The target is CheW from Clostridiaceae, a coupling protein in bacterial chemotaxis. The binding site combines exposed loops with a largely hydrophobic patch of helix and strand, and the binder is an antibody Fv.

The target sequence is: MQIVVFQLGEEKYAIETSKVQGIEKMANITKVPRAHQSIKGLINLRGSIISVIDPYEILGISAKERLSENIIIIDIESEILGIIVDKVAEVVEIENHHIKNVSISKGSEDLYIKGTINMGDHLVTLINIEALLNIEV

The starting design is: VH: QVQLQESGPGLVKPSQTLSLTCSFSGFTLSSPLLAVGWIRQPSGKGLEWLAYIYHSDQAYYNPSLKSRLTISKDTSKNQVSLKITSVTAADTAVYFCARVYVNNTDYWGQGTLVTVSS VL: DIQMTQSTSSLSASVGDRVTITCRASQRVDILLAWYQQKPGKAVKLLIYYANILQSGVPSRFSGSGSGTDYTLTISSLQQEDFATYFCQQNAGDTATFGQGTKLEIK

Predicted complex (target, then binder):
């Protein structure tokens, strides 16, 4: 499978490219009143209005002022959303047997994690993006 | 399929507390992208949102009614409840449960009529 | 607090007609506007969000337009099942408010 590797804080995460429509530079975000903190607002991407999500709150990463470079555009079952990330690092091909699956049990904070990938010099956490976004498959 | 269904008393006497329950299926209130809440429609009038609640227990209330409203959830039962204290005839309405996904109210229940009358 | 006005409370049209329903905001709401369809005994249905984006599963004969304070829902060729009441909603203010509704009656 092919994955997009990105940073949130000091950690690296990945999403399967089959669910990625594109990778954009940060854009101006229009706030939506009374939204959950992880819902940052809306962007205009070449005439299309896309909702933009900050995964820091969902993943339990510290809420600090941050510099975000990229928005990953996710397309799942015709749902199009943007995910703010600190930086997209690389796009790589990974074989499924290289993914160390996470043993998922009820009540685990790992419900949105498919597994980990050892890249030699660092670990990458593979995200179950449908679970993270609670999108019906 | 996403479905929401309201349950309520039908008839409530003035000054009492109105209690409503929304049971939903086809999704769980497990993501910060989701909220469930309540909208009402008095007879011959427009729609008025009341309150909604996220998985995190973060809740938003209509400011004009906030002192009388309490929204709560039971995630294990896929239920969201609303209480309205000190009801009057002005609270007679059809009450709808609805889902908010990201920024959009995308699924509604069929509504339940509540009449406030002595 | 942003007030939404649907100046027409009832509108009559025939199957096949092009129908427009208007909605005006007391302040700018820009793209934070939605349209809903309400039929007796049925759940309310989201039609349009962000002023002009069609909700999944809604027929393409429905469209939204407008910006700033003035918005329009258009049904390009009215069908028998489109007999309903239509509401606009703004989501830009401190509270989300709805228009009073426009009942579309088939002639």
């Amino acid at each position: 499978m092919q994955i997009v590797v990105f940073q949130l804080g000091e950690e690296k995460y990945a999403i399967e490219t089959s669910k990625v429509q594109g990778i954009e530079k940060m854009a101006n975000i229009t706030k939506v009143p009374r939204a959950h903190q992880s819902i940052k607002g809306l962007i205009n991407l070449r005439g299309s209005i896309i909702s933009v999500i900050d995964p820091y709150e969902i993943l339990g990463i510290s809420a600090k002022e941050r510099l975000s470079e990229n928005i990953i555009i996710i397309d799942i079952e015709s749902e199009i959303l943007g995910i703010i990330v600190d930086k997209v690092a690389e796009v790589v091909e990974i074989e499924n047997h290289h993914i160390k699956n996470v043993s998922i049990s009820k009540g685990s904070e790992d419900l949105y994690i498919k597994g980990t990938i050892n890249m030699g010099d660092h670990l990458v956490t593979l995200i179950n993006i449908e679970a993270l976004l609670n999108i019906e498959v | 399929q996403v479905q929401l269904q309201e349950s309520g008393p039908g008839l409530v006497k003035p000054s009492q507390t109105l209690s409503l329950t929304c049971s939903f299926s086809g999704f769980t209130l497990s993501s910060p992208l989701l909220a469930v809440g309540w909208i009402r429609q008095p007879s011959g009038k427009g729609l008025e949102w009341l309150a909604y609640i996220y998985h995190s227990d973060q809740a938003y209330y209509n400011p004009s009614l906030k002192s009388r409203l309490t929204i709560s959830k039971d995630t294990s039962k896929n239920q969201v409840s609303l209480k309205i204290t000190s009801v009057t005839a002005a609270d007679t309405a059809v009450y709808f449960c609805a889902r908010v996904y990201v920024n959009n109210t995308d699924y509604w229940g069929q509504g339940t009529l509540v009449t406030v009358s002595s | 607090d942003i007030q939404m006005t649907q100046s027409t409370s009832s509108l009559s049209a025939s199957v096949g007609d092009r129908v427009t329903i208007t909605c005006r905001a007391s302040q700018r709401v820009d793209i934070l506007l939605a349209w809903y369809q309400q039929k007796p005994g049925k759940a309310v249905k989201l039609l349009i969000y962000y002023a002009n984006i069609l909700q999944s599963g809604v027929p393409s004969r429905f469209s939204g337009s407008g910006s700033g304070t003035d918005y329009t829902l258009t049904i390009s060729s009215l069908q028998q099942e489109d007999f309903a009441t239509y509401f606009c909603q703004q989501n830009a203010g401190d509270t989300a408010t709805f228009g009073q509704g426009t009942k579309l009656e088939i002639k």

Structures and binding outcomes here are all computed; none of these antibodies has been made or assayed. H: and L: mark the heavy and light chains, target residues have no prefix, and numbering runs sequentially along each chain.

In CDR-H3, H:Y101 hydrogen-bonds to the backbone of L133. Can the H:Y101L design be expected to out-bind the start, our first incumbent?

No, it is predicted to tie, so the start stays. Leucine finds no lasting partner, while CDR-H2 gains contacts with A35 and H36, which may offset the hydrogen bonds lost here and elsewhere.

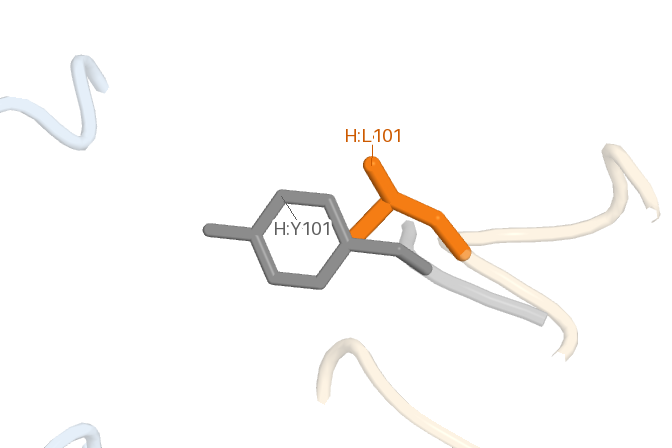
H:Y101L, with the old binder laid onto the new pose: old side chains are gray, new ones orange and target residues blue, though none is near enough to draw here. In every panel, a dashed line is a polar contact in that particular model; some don't hold up in repeat predictions, and the text doesn't count them.

Further along CDR-H3, H:N103 rests against V32. Would H:N103M be expected to bind less well than the incumbent?

No, comparable binding is predicted, and the change is dropped. Methionine reaches R34 and A35 as well as V32, but H:T28 loses its hydrogen bond to N134. Touching more residues need not bring a net gain.

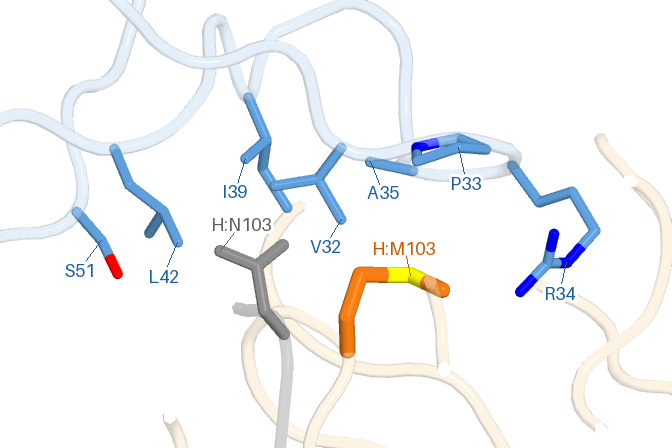
H:N103M beside V32, P33, R34, A35 and I39.

In CDR-H2, H:Y54 lies against H36 and hydrogen-bonds to its backbone. Can you tell whether H:Y54F improves or worsens predicted binding?

It improves predicted binding, and this design becomes the incumbent. Phenylalanine covers both A35 and H36, and H:S56 gains a hydrogen bond to H36. Removing the hydroxyl probably lets the ring settle more favorably against this loop.

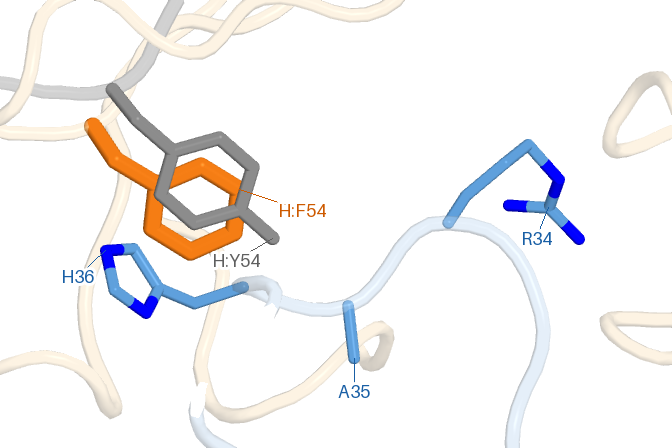
H:Y54F with R34, A35 and H36.

In the new incumbent, H:Y101 touches E79 and hydrogen-bonds to it. Might H:Y101F be expected to bind more poorly?

Yes, poorer binding is expected, so tyrosine stays. Phenylalanine meets L81 instead, and H:Q58 loses its hold on H36 and Q37. Depriving acidic E79 of a polar partner is a plausible cost. The earlier leucine tie came against a design without that bond.

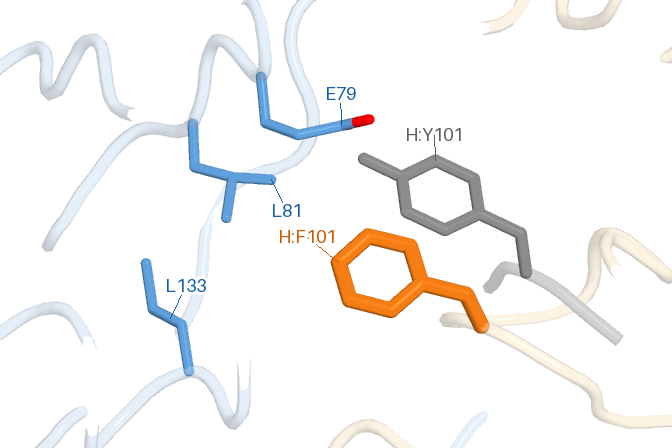
H:Y101F among E79, L81 and L133.

H:H55, in CDR-H2, has no consistent contact with the target. Can H:H55F be expected to out-bind the incumbent?

Yes, in the prediction it can, and the change is carried forward. The new ring leans on H36, next to H:F54. The benefit may come from that contact, or simply from having a nonpolar side chain in place of histidine at the edge of the interface.

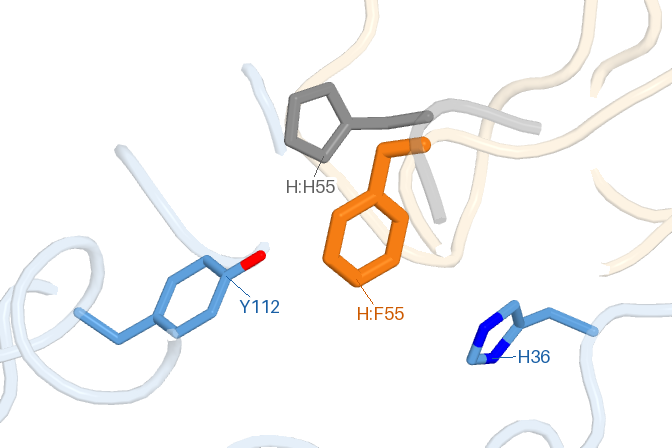
H:H55F near H36 and Y112.

H:Y60, also in CDR-H2, lies across R34 and A35 and hydrogen-bonds to the A35 backbone. Would H:Y60L be expected to bind less well than the incumbent?

Yes, weaker binding is predicted, and the incumbent stands. Leucine still touches R34 but loses A35 altogether, and the backbone hydrogen bond from L:D94 to R34 disappears. A shorter, branched side chain seems unable to cover the loop as a flat ring does.

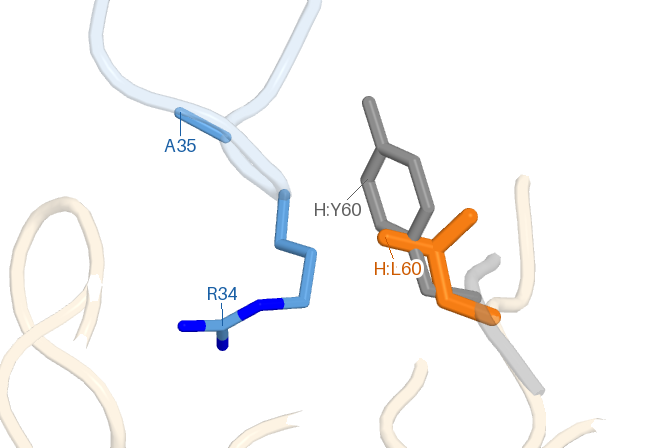
H:Y60L alongside R34 and A35.

In CDR-L3, L:A92 only grazes P33. Does L:A92W improve or worsen predicted binding?

Neither; it is predicted to be neutral, and alanine remains. Despite its size, tryptophan merely brushes P33 and R34, suggesting that little of the added surface is buried against the target.

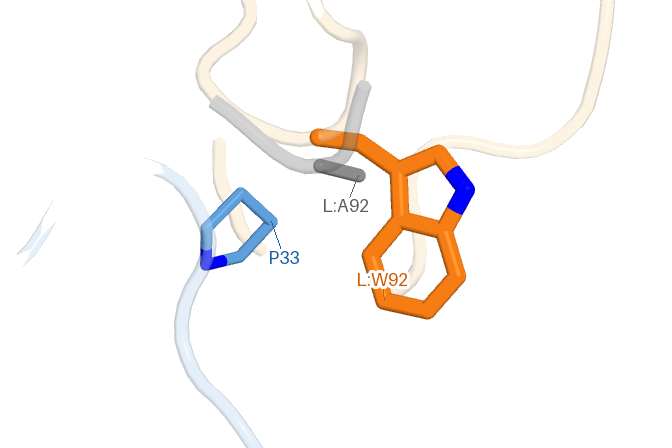
L:A92W next to P33.

H:Y101 hydrogen-bonds to E79, while L:L32 in CDR-L1 makes only glancing contact with K31, P33 and L42. Might a design combining H:Y101K and L:L32F be expected to bind more poorly?

No; it is expected to bind better, and both changes enter the incumbent. Lysine forms a salt bridge with E79, and phenylalanine nestles against T30, V32, P33 and L42. Charge pairing and fuller hydrophobic packing could each help, but neither change is tried alone, so the credit cannot be divided.

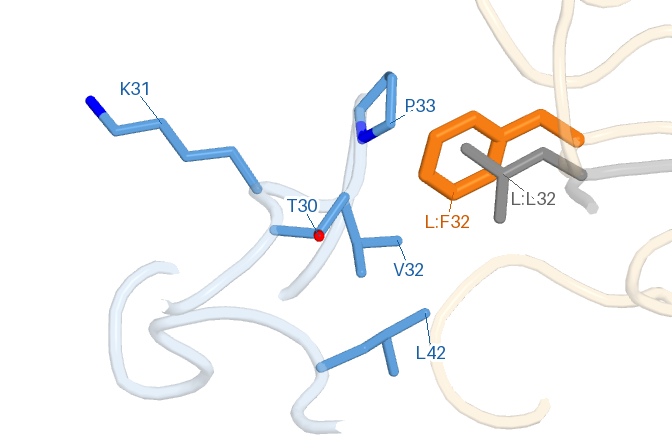
L:L32F among T30, K31, V32, P33 and L42.

In CDR-H1, H:S30 hydrogen-bonds to N134 and, through its backbone, to Y112. Can H:S30H be expected to out-bind the incumbent?

No, the prediction is a tie, and serine stays. Histidine preserves both bonds and adds packing against A131 and N134, while H:P32 loses touch with L132. These shifts may roughly cancel.

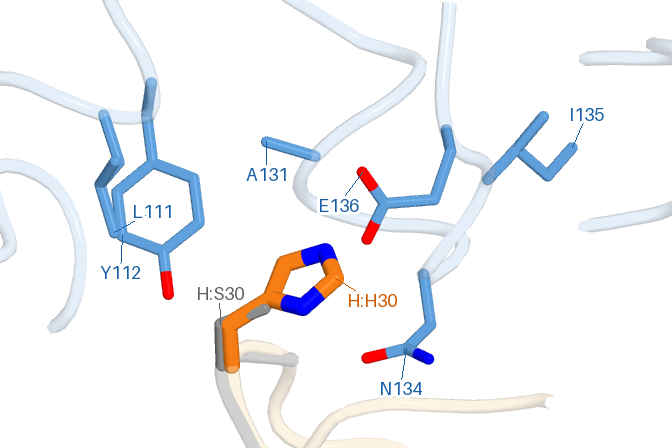
H:S30H with L111, Y112, A131 and N134.

H:Y60 still spans R34 and A35, with a hydrogen bond to the A35 backbone. Would H:Y60F be expected to bind less well?

No, similar binding is predicted, leaving the incumbent in place. Phenylalanine gives up the hydrogen bond but stays against both residues. Set beside the leucine result, this suggests that the ring matters more than the hydroxyl.

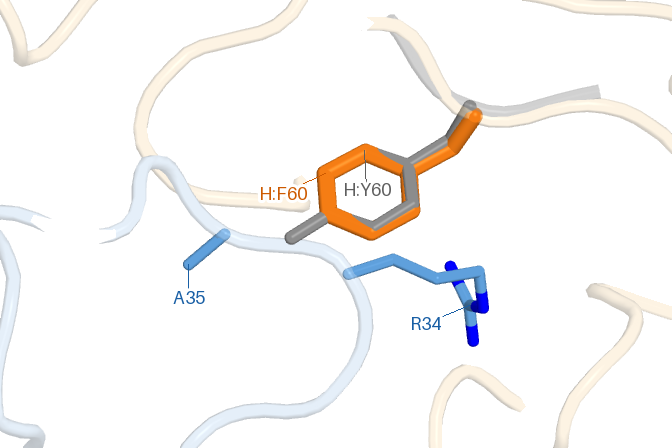
H:Y60F alongside R34 and A35.

H:L34 in CDR-H1 touches N134, and L:Y50 in CDR-L2 sits against L42 and I49. Can you tell whether H:L34W together with L:Y50F improves or worsens predicted binding?

The pair worsens predicted binding and is discarded. Both new side chains keep the old partners, but H:S31 and H:P32 lose L132, and L:D94 loses its bond to R34. Bulky tryptophan might displace CDR-H1, though the contacts do not establish which change is responsible.

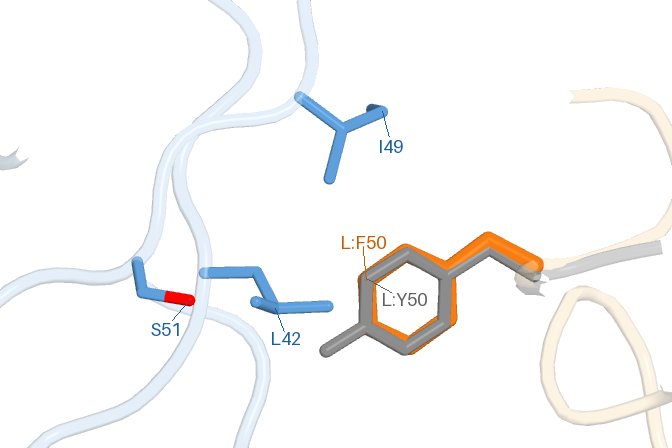
L:Y50F beside L42, I49 and S51.

H:F55 rests its ring on H36. Might H:F55V be expected to bind more poorly?

No; predicted binding is similar, and phenylalanine is retained. Valine has no persistent target contact, while H:S31 picks up N134 and H:P32 picks up Y112. Those contacts may compensate, or the earlier gain here may owe more to replacing histidine than to touching H36.

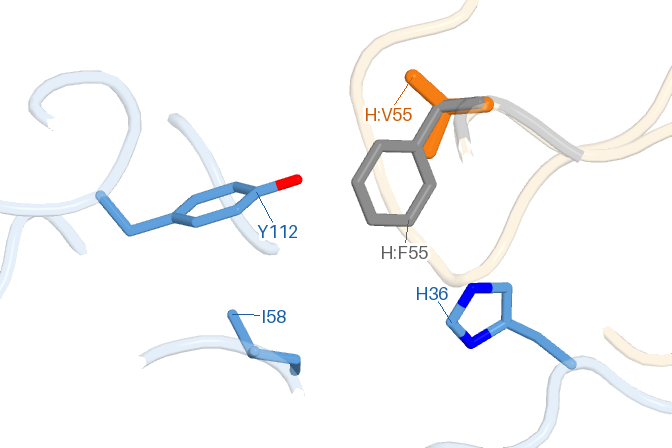
H:F55V near H36, I58 and Y112.

H:L33 in CDR-H1 tucks against L81 and L133, while H:Y60 covers R34 and A35. Can a design with H:L33N and H:Y60L be expected to out-bind the incumbent?

No, it is predicted to fall short, and neither change is kept. Asparagine hydrogen-bonds to S51, E79 and the I80 backbone and still touches L81, but leaves L133. Neighboring CDR-H1 hydrogen bonds vanish, and H:L60 again misses A35. Burying an amide may cost more than its new bonds repay, but H:Y60L is already unfavorable alone, so the effect of H:L33N is uncertain.

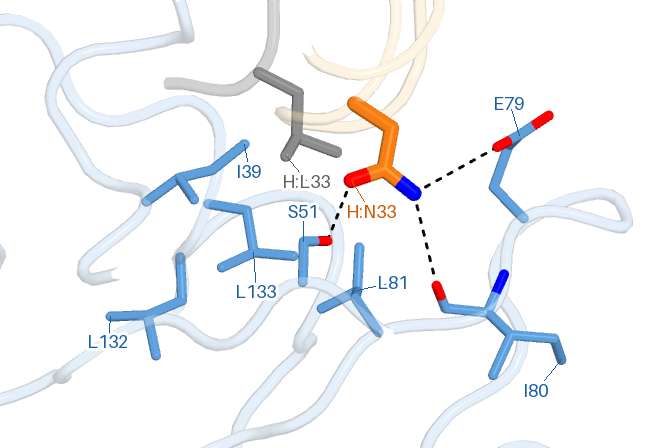
H:L33N among S51, E79, I80, L81 and L133.

In CDR-H3, H:V102 presses against V32 and I39. Would H:V102H be expected to bind less well than the incumbent?

Yes, weaker binding is predicted, so valine stays. Histidine trades those hydrophobic contacts for a hydrogen bond to S51, and packing elsewhere against L132, L133 and R34 is lost. The larger, polar ring probably fits this nonpolar spot poorly and unsettles its neighbors.

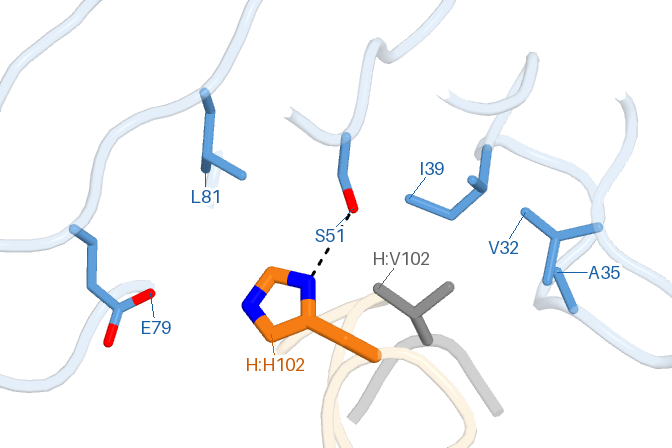
H:V102H with V32, A35, I39, S51, E79 and L81.

The best design overall carries H:Y54F, H:H55F, H:Y101K and L:L32F. Its interface is modelled with confidence, and it is predicted to bind far better than the start.

Its sequence is: VH: QVQLQESGPGLVKPSQTLSLTCSFSGFTLSSPLLAVGWIRQPSGKGLEWLAYIFFSDQAYYNPSLKSRLTISKDTSKNQVSLKITSVTAADTAVYFCARVKVNNTDYWGQGTLVTVSS VL: DIQMTQSTSSLSASVGDRVTITCRASQRVDIFLAWYQQKPGKAVKLLIYYANILQSGVPSRFSGSGSGTDYTLTISSLQQEDFATYFCQQNAGDTATFGQGTKLEIK

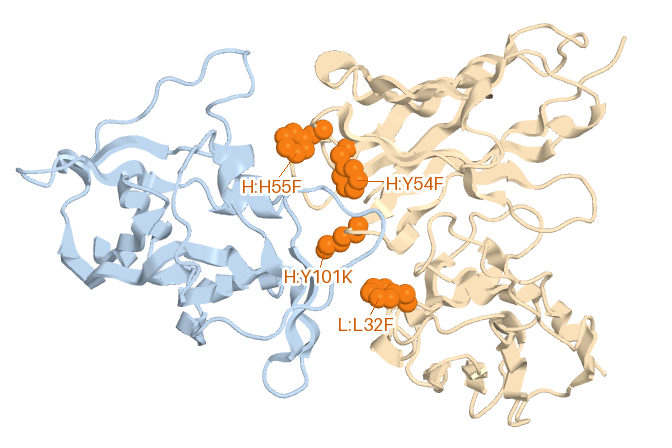
The final complex, with the target pale blue, the binder pale orange and the side chains that differ from the start as orange spheres.

The predictions favor a binder that grips the target loop from T30 to Q37 with both chains. That means phenylalanine at H:54 against A35 and H36, a nonpolar residue at H:55, and an aromatic ring at H:60 across R34 and A35, while the CDR-L3 backbone hydrogen-bonds to R34. They also favor, as a pair, lysine at H:101 opposite E79 and phenylalanine at L:32 over V32, P33 and L42. A compact hydrophobic residue suits H:102 against V32 and I39, and CDR-H1 holds the stretch from L132 to N134.

The choices predicted to weaken binding are leucine at H:60, phenylalanine at H:101, histidine at H:102, and H:L34W combined with L:Y50F. Larger side chains at H:30, H:103 and L:92 bring no computed benefit, and a new hydrogen bond appears to be a poor trade when it displaces good hydrophobic packing.